A binder at this site has to cover exposed aromatic and aliphatic side chains while accommodating the charges and backbone groups among them, most of which lie in loops. The target is a secreted protein from Streptosporangiales, and the starting design is a helical minibinder of 78 residues. Every structure and every conclusion about binding here comes from computation, not measurement.

Target sequence: MKTRTLATGVAALACSLALTGGLAAHAEAGAIPKYKAPQIFGTTFQADPGHDFTKGLHSRRNGILRGWITAVRGDGSAEYEPIKWKRDKHTEGYFVGPPEGDVTAYASPIAKKVVFLSASGCSGSGVGMTVDRRTGLGNKSCSRSTLIKRAKVGQRASLITVHKGEIVKVQEIFTP

Starting binder: MDIIEIAKKLLEGDPEALEKLLEFLSDPKYRSNPEIYELLKFLKENGIPEEKKERLRKYIEYLIEAYEFQRELVRREQ

A model of the two together, with the target as the first chain:
Amino acid sequence: MKTRTLATGVAALACSLALTGGLAAHAEAGAIPKYKAPQIFGTTFQADPGHDFTKGLHSRRNGILRGWITAVRGDGSAEYEPIKWKRDKHTEGYFVGPPEGDVTAYASPIAKKVVFLSASGCSGSGVGMTVDRRTGLGNKSCSRSTLIKRAKVGQRASLITVHKGEIVKVQEIFTP
Amino acid sequence: MDIIEIAKKLLEGDPEALEKLLEFLSDPKYRSNPEIYELLKFLKENGIPEEKKERLRKYIEYLIEAYEFQRELVRREQ
Repeated sequence: MKTRTLATGVAALACSLALTGGLAAHAEAGAIPKYKAPQIFGTTFQADPGHDFTKGLHSRRNGILRGWITAVRGDGSAEYEPIKWKRDKHTEGYFVGPPEGDVTAYASPIAKKVVFLSASGCSGSGVGMTVDRRTGLGNKSCSRSTLIKRAKVGQRASLITVHKGEIVKVQEIFTP
Repeated sequence: MDIIEIAKKLLEGDPEALEKLLEFLSDPKYRSNPEIYELLKFLKENGIPEEKKERLRKYIEYLIEAYEFQRELVRREQ
């Protein structure tokens, strides 16, 4: 089983930011720019030197982050963080987030028309293997509500696309 | 010993393989399906009733396939 840490400690850092106005323009899947994808099993965190992590959780810059959602707020915003592949002696490895005490984290609204591509079907907490066999990336389109349900249950390695301050695509990375 | 090797030994009827698999899956970072972990733990403590043998076999076969696939993906990218 993939280690899934419930983010109980992260809840203590809940951002008190005022809710943004509710009628943000939607992002459509066909309008998402083709950002450069990171290595799926990259062994370093993606750098973000221009982001001020001392100003509360806010949106990452436009692009694709290898990461996982760590919490979903009541207003539908997601908190998320980068992940990296860590080699292991018992398997090929596993993904890890930033070490304890590292403040690297982001928050963005989940777009109303977010594209969610699951690696494990759409039912419940996710079962099955619905992947591009070449890349191990999920290929089953599932609803926004399915994405939110899964993010509340555990951390799922993903490619997260941020565009104009919103999460517009989440594509799961297959893990056993 | 890696997870694929343990799982294959369990399919071959190795009497110690179930305990080794449970020790491996006791670490949450390797436990993607908690229902199956709890099933394996129950079966180790109470024996494997006939009606659960096919489900257990299918899970072990999935586990082997899943980790072999991950190995392929990681090594292809490396």

The binder lays helix 4 across the target's Phe41, Trp85, Phe174 and Pro176. Its N-terminus, helix 2 and the following loop meet the target's Asp88, His90, Thr91 and Tyr94. Each candidate makes swaps in the reference, the best design so far, and is compared with it.

The first candidate, with arginine in place of Lys29 and phenylalanine in place of Tyr62, is no different from the reference in predicted binding. In the loop, Arg29 keeps lysine's contact with the target's Tyr94 and adds a hydrogen bond. On helix 4, Phe62 settles against the target's Met129, which tyrosine only grazes. These added contacts bring no net gain, and neither swap is kept.

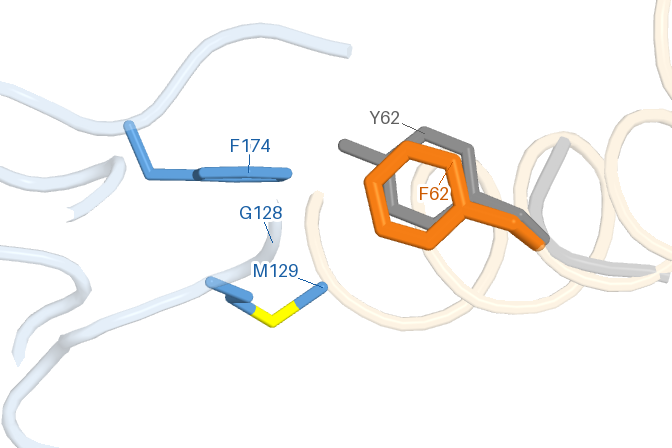
Phenylalanine in place of Tyr62 near the target's Gly128, Met129 and Phe174, with the old side chain gray, the new one orange and target residues blue. These views use one predicted model apiece and draw its polar contacts as dashes; the text goes by what most predictions agree on, which may be fewer bonds.

With tryptophan in place of Ala66 and glutamine in place of Phe69, both on helix 4, much predicted affinity is lost. Ala66 fits against the target's Phe174 and Pro176, whereas tryptophan meets Met129 and Phe174. Phe69 covers the target's Met129, Val131, Arg133, Gly136 and Phe174, whereas glutamine offers only a hydrogen bond to the Arg133 backbone. The binder shifts, plausibly from crowding, lost nonpolar coverage or both.

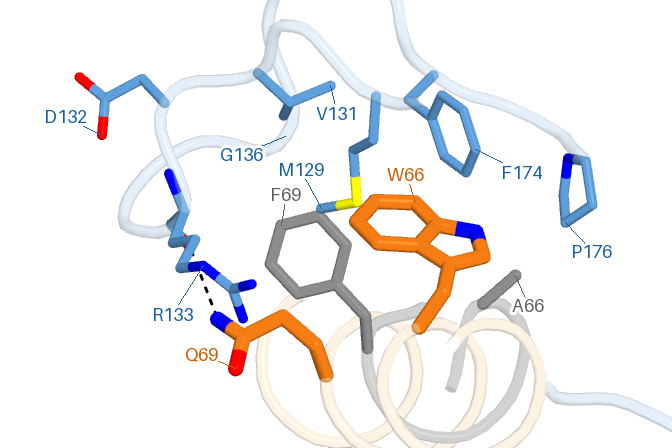
Tryptophan in place of Ala66 and glutamine in place of Phe69, with the target's Met129, Val131, Arg133, Phe174 and Pro176.

Next come phenylalanine in place of Tyr30 and tyrosine in place of Arg31; modelled binding holds steady. Lacking a hydroxyl, Phe30 loses the hydrogen bond to the target's Asp88 but still rests on Thr91 and Tyr94. Neither residue at loop position 31 engages the target consistently. That hydrogen bond therefore seems dispensable.

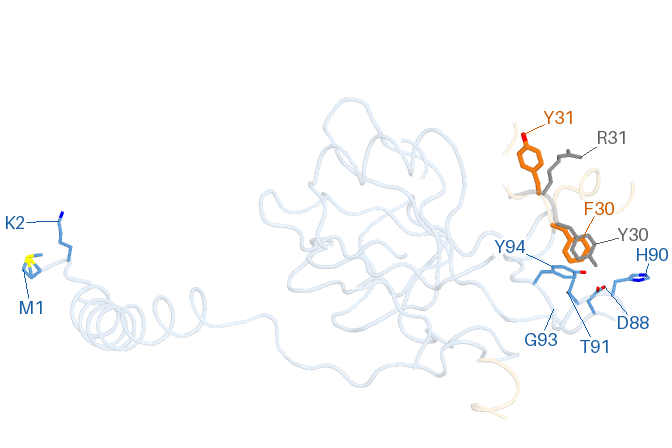
Phenylalanine in place of Tyr30 and tyrosine in place of Arg31, with the target's Asp88, Thr91 and Tyr94.

For this binder, asparagine in place of Ile3 together with arginine in place of Phe69 severely hinders predicted binding. The model cannot place the variant reliably, so only the old contacts can guide us. Ile3, on helix 1, lies against the target's Thr91 and forms a backbone hydrogen bond with His90. Arg69 would bring positive charge to a largely nonpolar patch beside the target's Arg133. Either swap could be responsible.

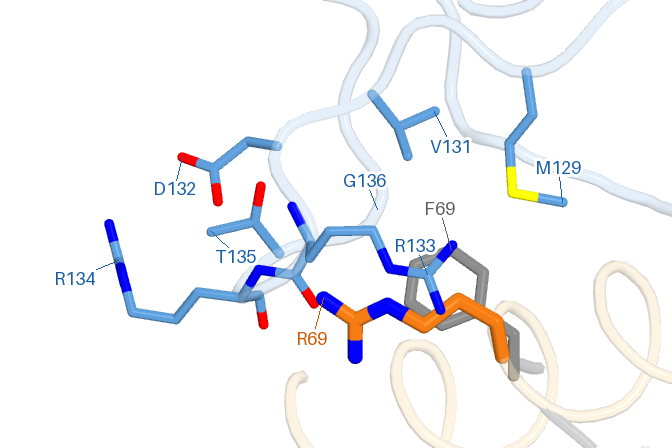
Arginine in place of Phe69, laid onto the earlier pose, with the target's Met129, Val131, Arg133 and Arg134.

Now consider glutamate in place of Lys29 and aspartate in place of Gln70: predicted binding worsens sharply. Again no trustworthy pose emerges. In the reference, Lys29 leans on the target's Tyr94, and Gln70 on helix 4 contacts Trp85 and Pro176. Burying a carboxylate there, near the target's Glu92, would probably be costly, although the charge reversal at binder position 29 may also contribute.

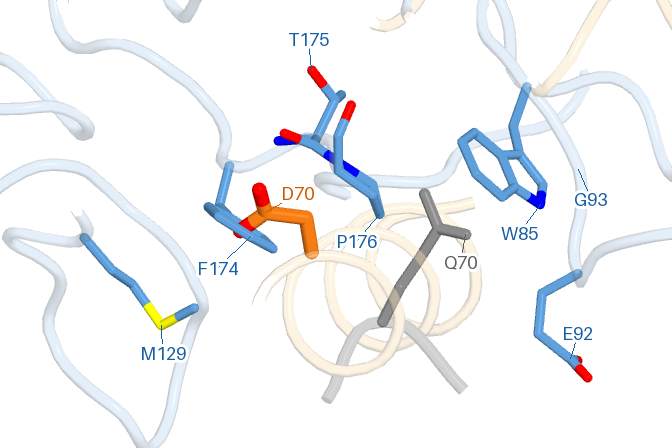
Aspartate in place of Gln70, laid onto the earlier pose, with the target's Trp85, Glu92 and Pro176.

The candidate with lysine in place of Met1 and serine in place of Pro28 is expected to bind about as well as the reference. Met1 skims the target's His90, and lysine is similarly loose near Lys89, His90 and Thr91. Loop position 28 makes no lasting contact either way, so there seems little to gain or lose.

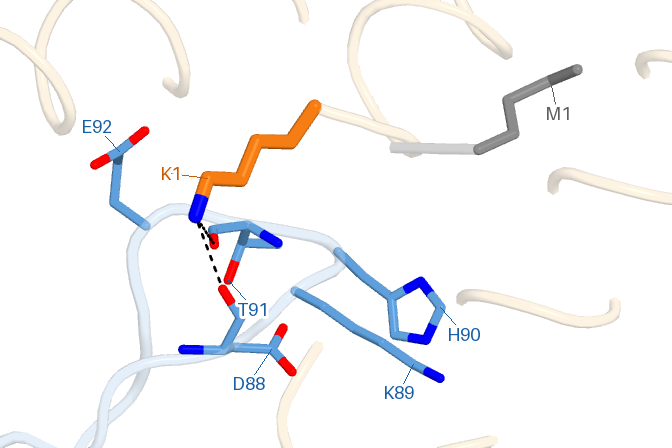
Lysine in place of Met1, with the old binder laid onto the new pose, near the target's Lys89, His90 and Thr91.

As a result of isoleucine in place of Phe24 and lysine in place of Tyr30, predicted affinity is gained. On helix 2, Ile24 keeps the ring's contact with the target's His90 but gives up Thr91. Lys30 also leaves Thr91, stays against Tyr94, and turns the hydrogen bond to Asp88 into a salt bridge. Charge pairing is a plausible explanation, though the swaps are not tested separately. Both enter the reference.

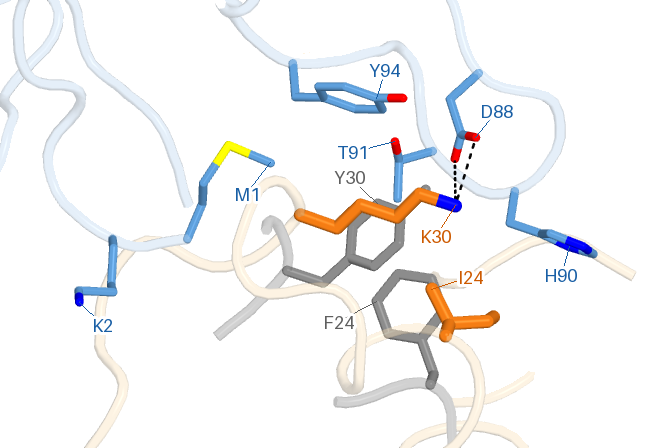
Isoleucine in place of Phe24 and lysine in place of Tyr30, with the target's Asp88, His90, Thr91 and Tyr94.

We turn to valine in place of Ala66 and leucine in place of Arg71; binding drops in the model. Val66 still meets the target's Phe174 and Pro176, but its branched side chain may nudge helix 4, since the binder's Phe69 loses touch with the target's Gly136. Leu71 still reaches the target's Glu92 but cannot form arginine's salt bridge. The reference stays as it is.

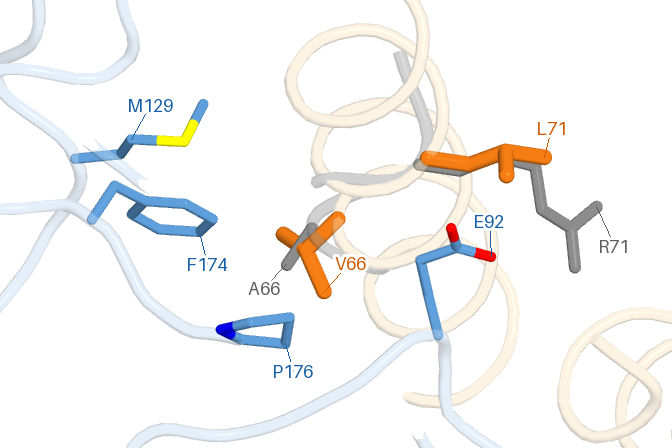
Valine in place of Ala66 and leucine in place of Arg71, with the target's Glu92, Phe174 and Pro176.

Asparagine in place of Pro28, together with aspartate in place of Glu77, is neutral for predicted binding. Position 28 remains out of steady contact. At the end of helix 4, Glu77 hydrogen-bonds to the backbone of the target's Ile40 and Phe41. The shorter aspartate keeps the Phe41 bond and exchanges the other for bonds to Gln39, apparently an even trade.

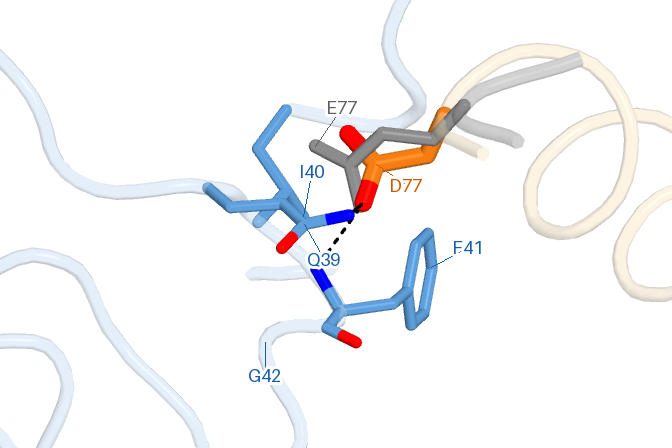
Aspartate in place of Glu77, with the target's Gln39, Ile40 and Phe41.

Consider phenylalanine in place of Tyr67 and arginine in place of Gln70: computed binding holds. Phe67 retains tyrosine's contacts with the target's Thr91 and Pro176. Arg70 keeps Trp85 and Pro176, reaches Phe41, and hydrogen-bonds to the target backbone at Thr91 and Gly93. This spot on helix 4 thus appears to tolerate a long, positive side chain, though neither swap is carried forward.

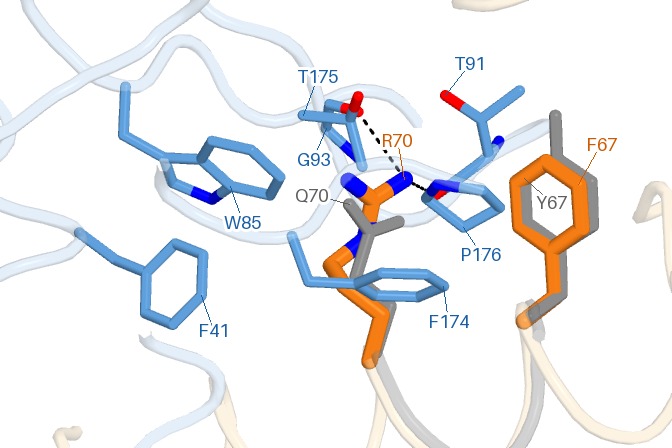
Phenylalanine in place of Tyr67 and arginine in place of Gln70, with the target's Phe41, Trp85, Thr91, Gly93 and Pro176.

The variant with arginine in place of Lys29 and glutamine in place of Ser32 is a stronger predicted binder than the reference. Arg29 again adds a hydrogen bond to the target's Tyr94. In the same loop, Gln32 keeps the backbone pairing with the target's Pro176 and trades serine's side-chain bond there for one to Thr175, while also reaching Arg156. Arg29 brings no gain in the first candidate, which hints at a role for Gln32, but the backgrounds differ. Both swaps join the reference.

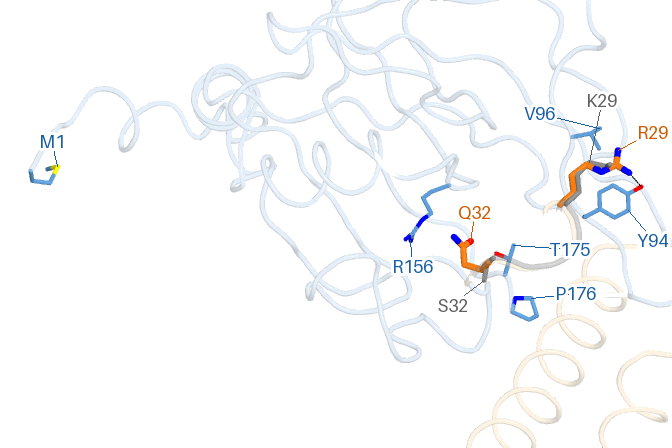
Arginine in place of Lys29 and glutamine in place of Ser32, with the target's Tyr94, Arg156, Thr175 and Pro176.

With isoleucine in place of Leu22 and phenylalanine in place of Tyr62, predicted affinity is neither gained nor lost. Position 22, on helix 2, has no regular partner on the target. Phe62 keeps tyrosine's contact with the target's Met129 and adds Gly128. As in the first candidate, the hydroxyl seems unimportant.

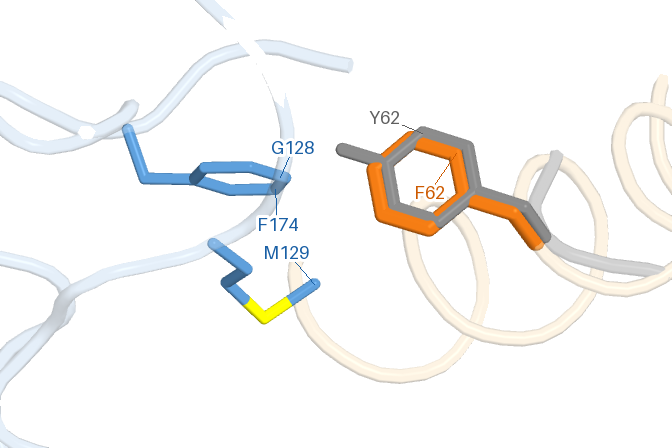
Phenylalanine in place of Tyr62, with the target's Gly128, Met129 and Phe174.

Next we have lysine in place of Glu35 and alanine in place of Leu63; modelled binding falls. Glu35, on helix 3, only brushes the target's Ser125, and lysine finds no steady partner. Position 63, on helix 4, has none before or after. The binder's Gln70 loses contact with the target's Glu92, but direct contacts explain little here.

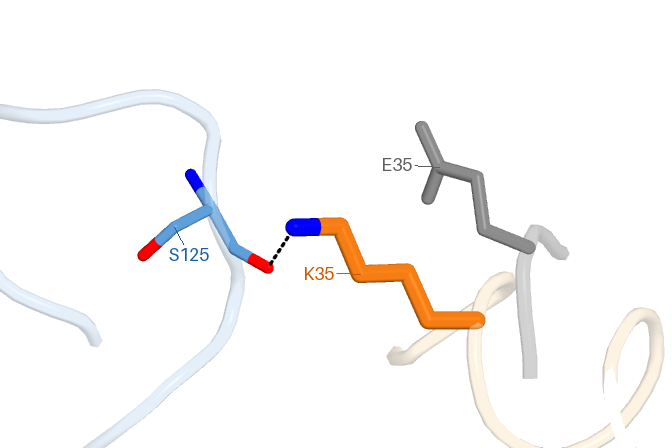
Lysine in place of Glu35, with the target's Ser125.

For this binder, lysine in place of Tyr37 with serine in place of Pro49 hinders predicted binding. Neither position, one on helix 3 and one in a loop, holds a contact with the target before or after. The binder's Gln32 nevertheless loses its hydrogen bond to the target's Thr175, so the effect may travel through the binder's own fold.

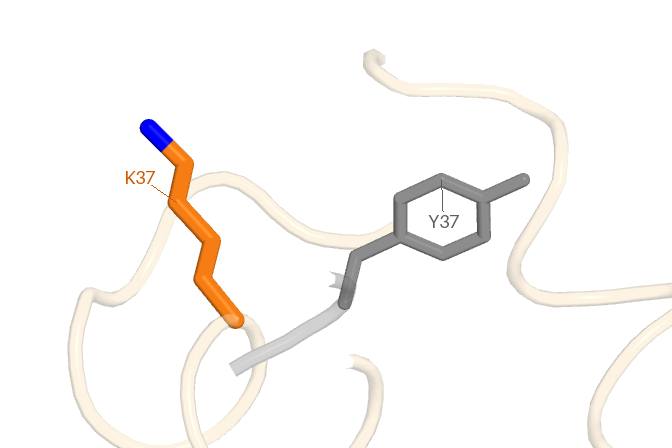
Lysine in place of Tyr37, with no target residue close enough to be drawn.

Now take lysine in place of Arg29 and tyrosine in place of Lys30: predicted binding worsens. These starting residues forfeit the hydrogen bond to the target's Tyr94 and reduce the Asp88 salt bridge to a hydrogen bond, though Tyr30 also covers His90 and Thr91. The binder's Gln32 loses its backbone pairing with the target's Pro176 as well. The result supports Arg29 and Lys30 as a pair without separating them.

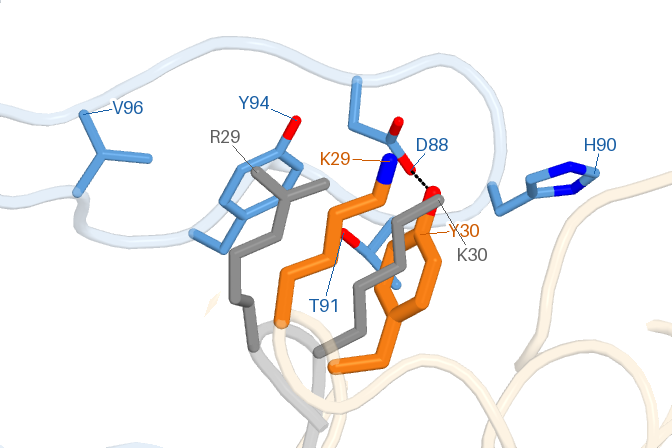
Lysine in place of Arg29 and tyrosine in place of Lys30, with the target's Asp88, His90, Thr91 and Tyr94.

The best design overall carries Ile24, Arg29, Lys30 and Gln32. It is predicted to bind better than the starting design, with a confidently modelled interface.

Final binder: MDIIEIAKKLLEGDPEALEKLLEILSDPRKRQNPEIYELLKFLKENGIPEEKKERLRKYIEYLIEAYEFQRELVRREQ

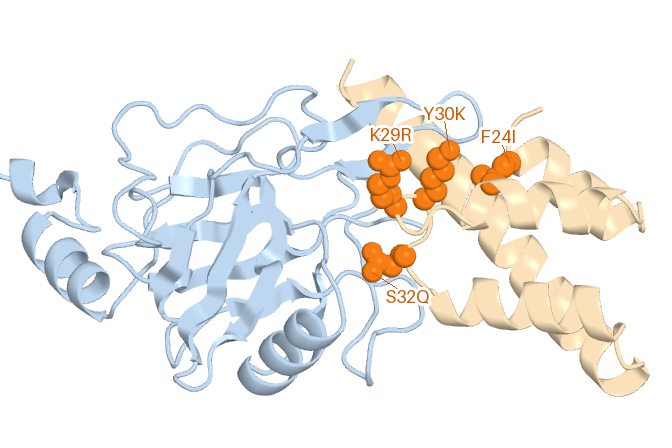
The final complex, with the target pale blue, the binder pale orange and the side chains that differ from the start as orange spheres.

For this target, the predictions favor a well-fitted helix 4 supported by a polar loop. On the helix, they favor a small residue at 66 against the target's Phe174 and Pro176, a phenyl ring at 69 over Met129 and Val131, and arginine at 71 opposite Glu92. Position 70 accepts glutamine or arginine, 77 either acid, and 62 and 67 either tyrosine or phenylalanine. The binder's Leu73 and Val74 cover the target's Phe41, and Ile3 and Ile24 meet His90, though the first two are never varied. In the loop, the favored set is Arg29 for the target's Tyr94, Lys30 for Asp88 and Gln32 for Thr175 and Pro176.

Because the swaps come in pairs, the warnings are provisional. The predictions argue against bulk at binder position 66, polar side chains at 3 or 69, acids at 29 or 70, and loss of the charge at 71. They also counsel care with residues such as the binder's Tyr37 and Leu63, which may support the interface without touching the target.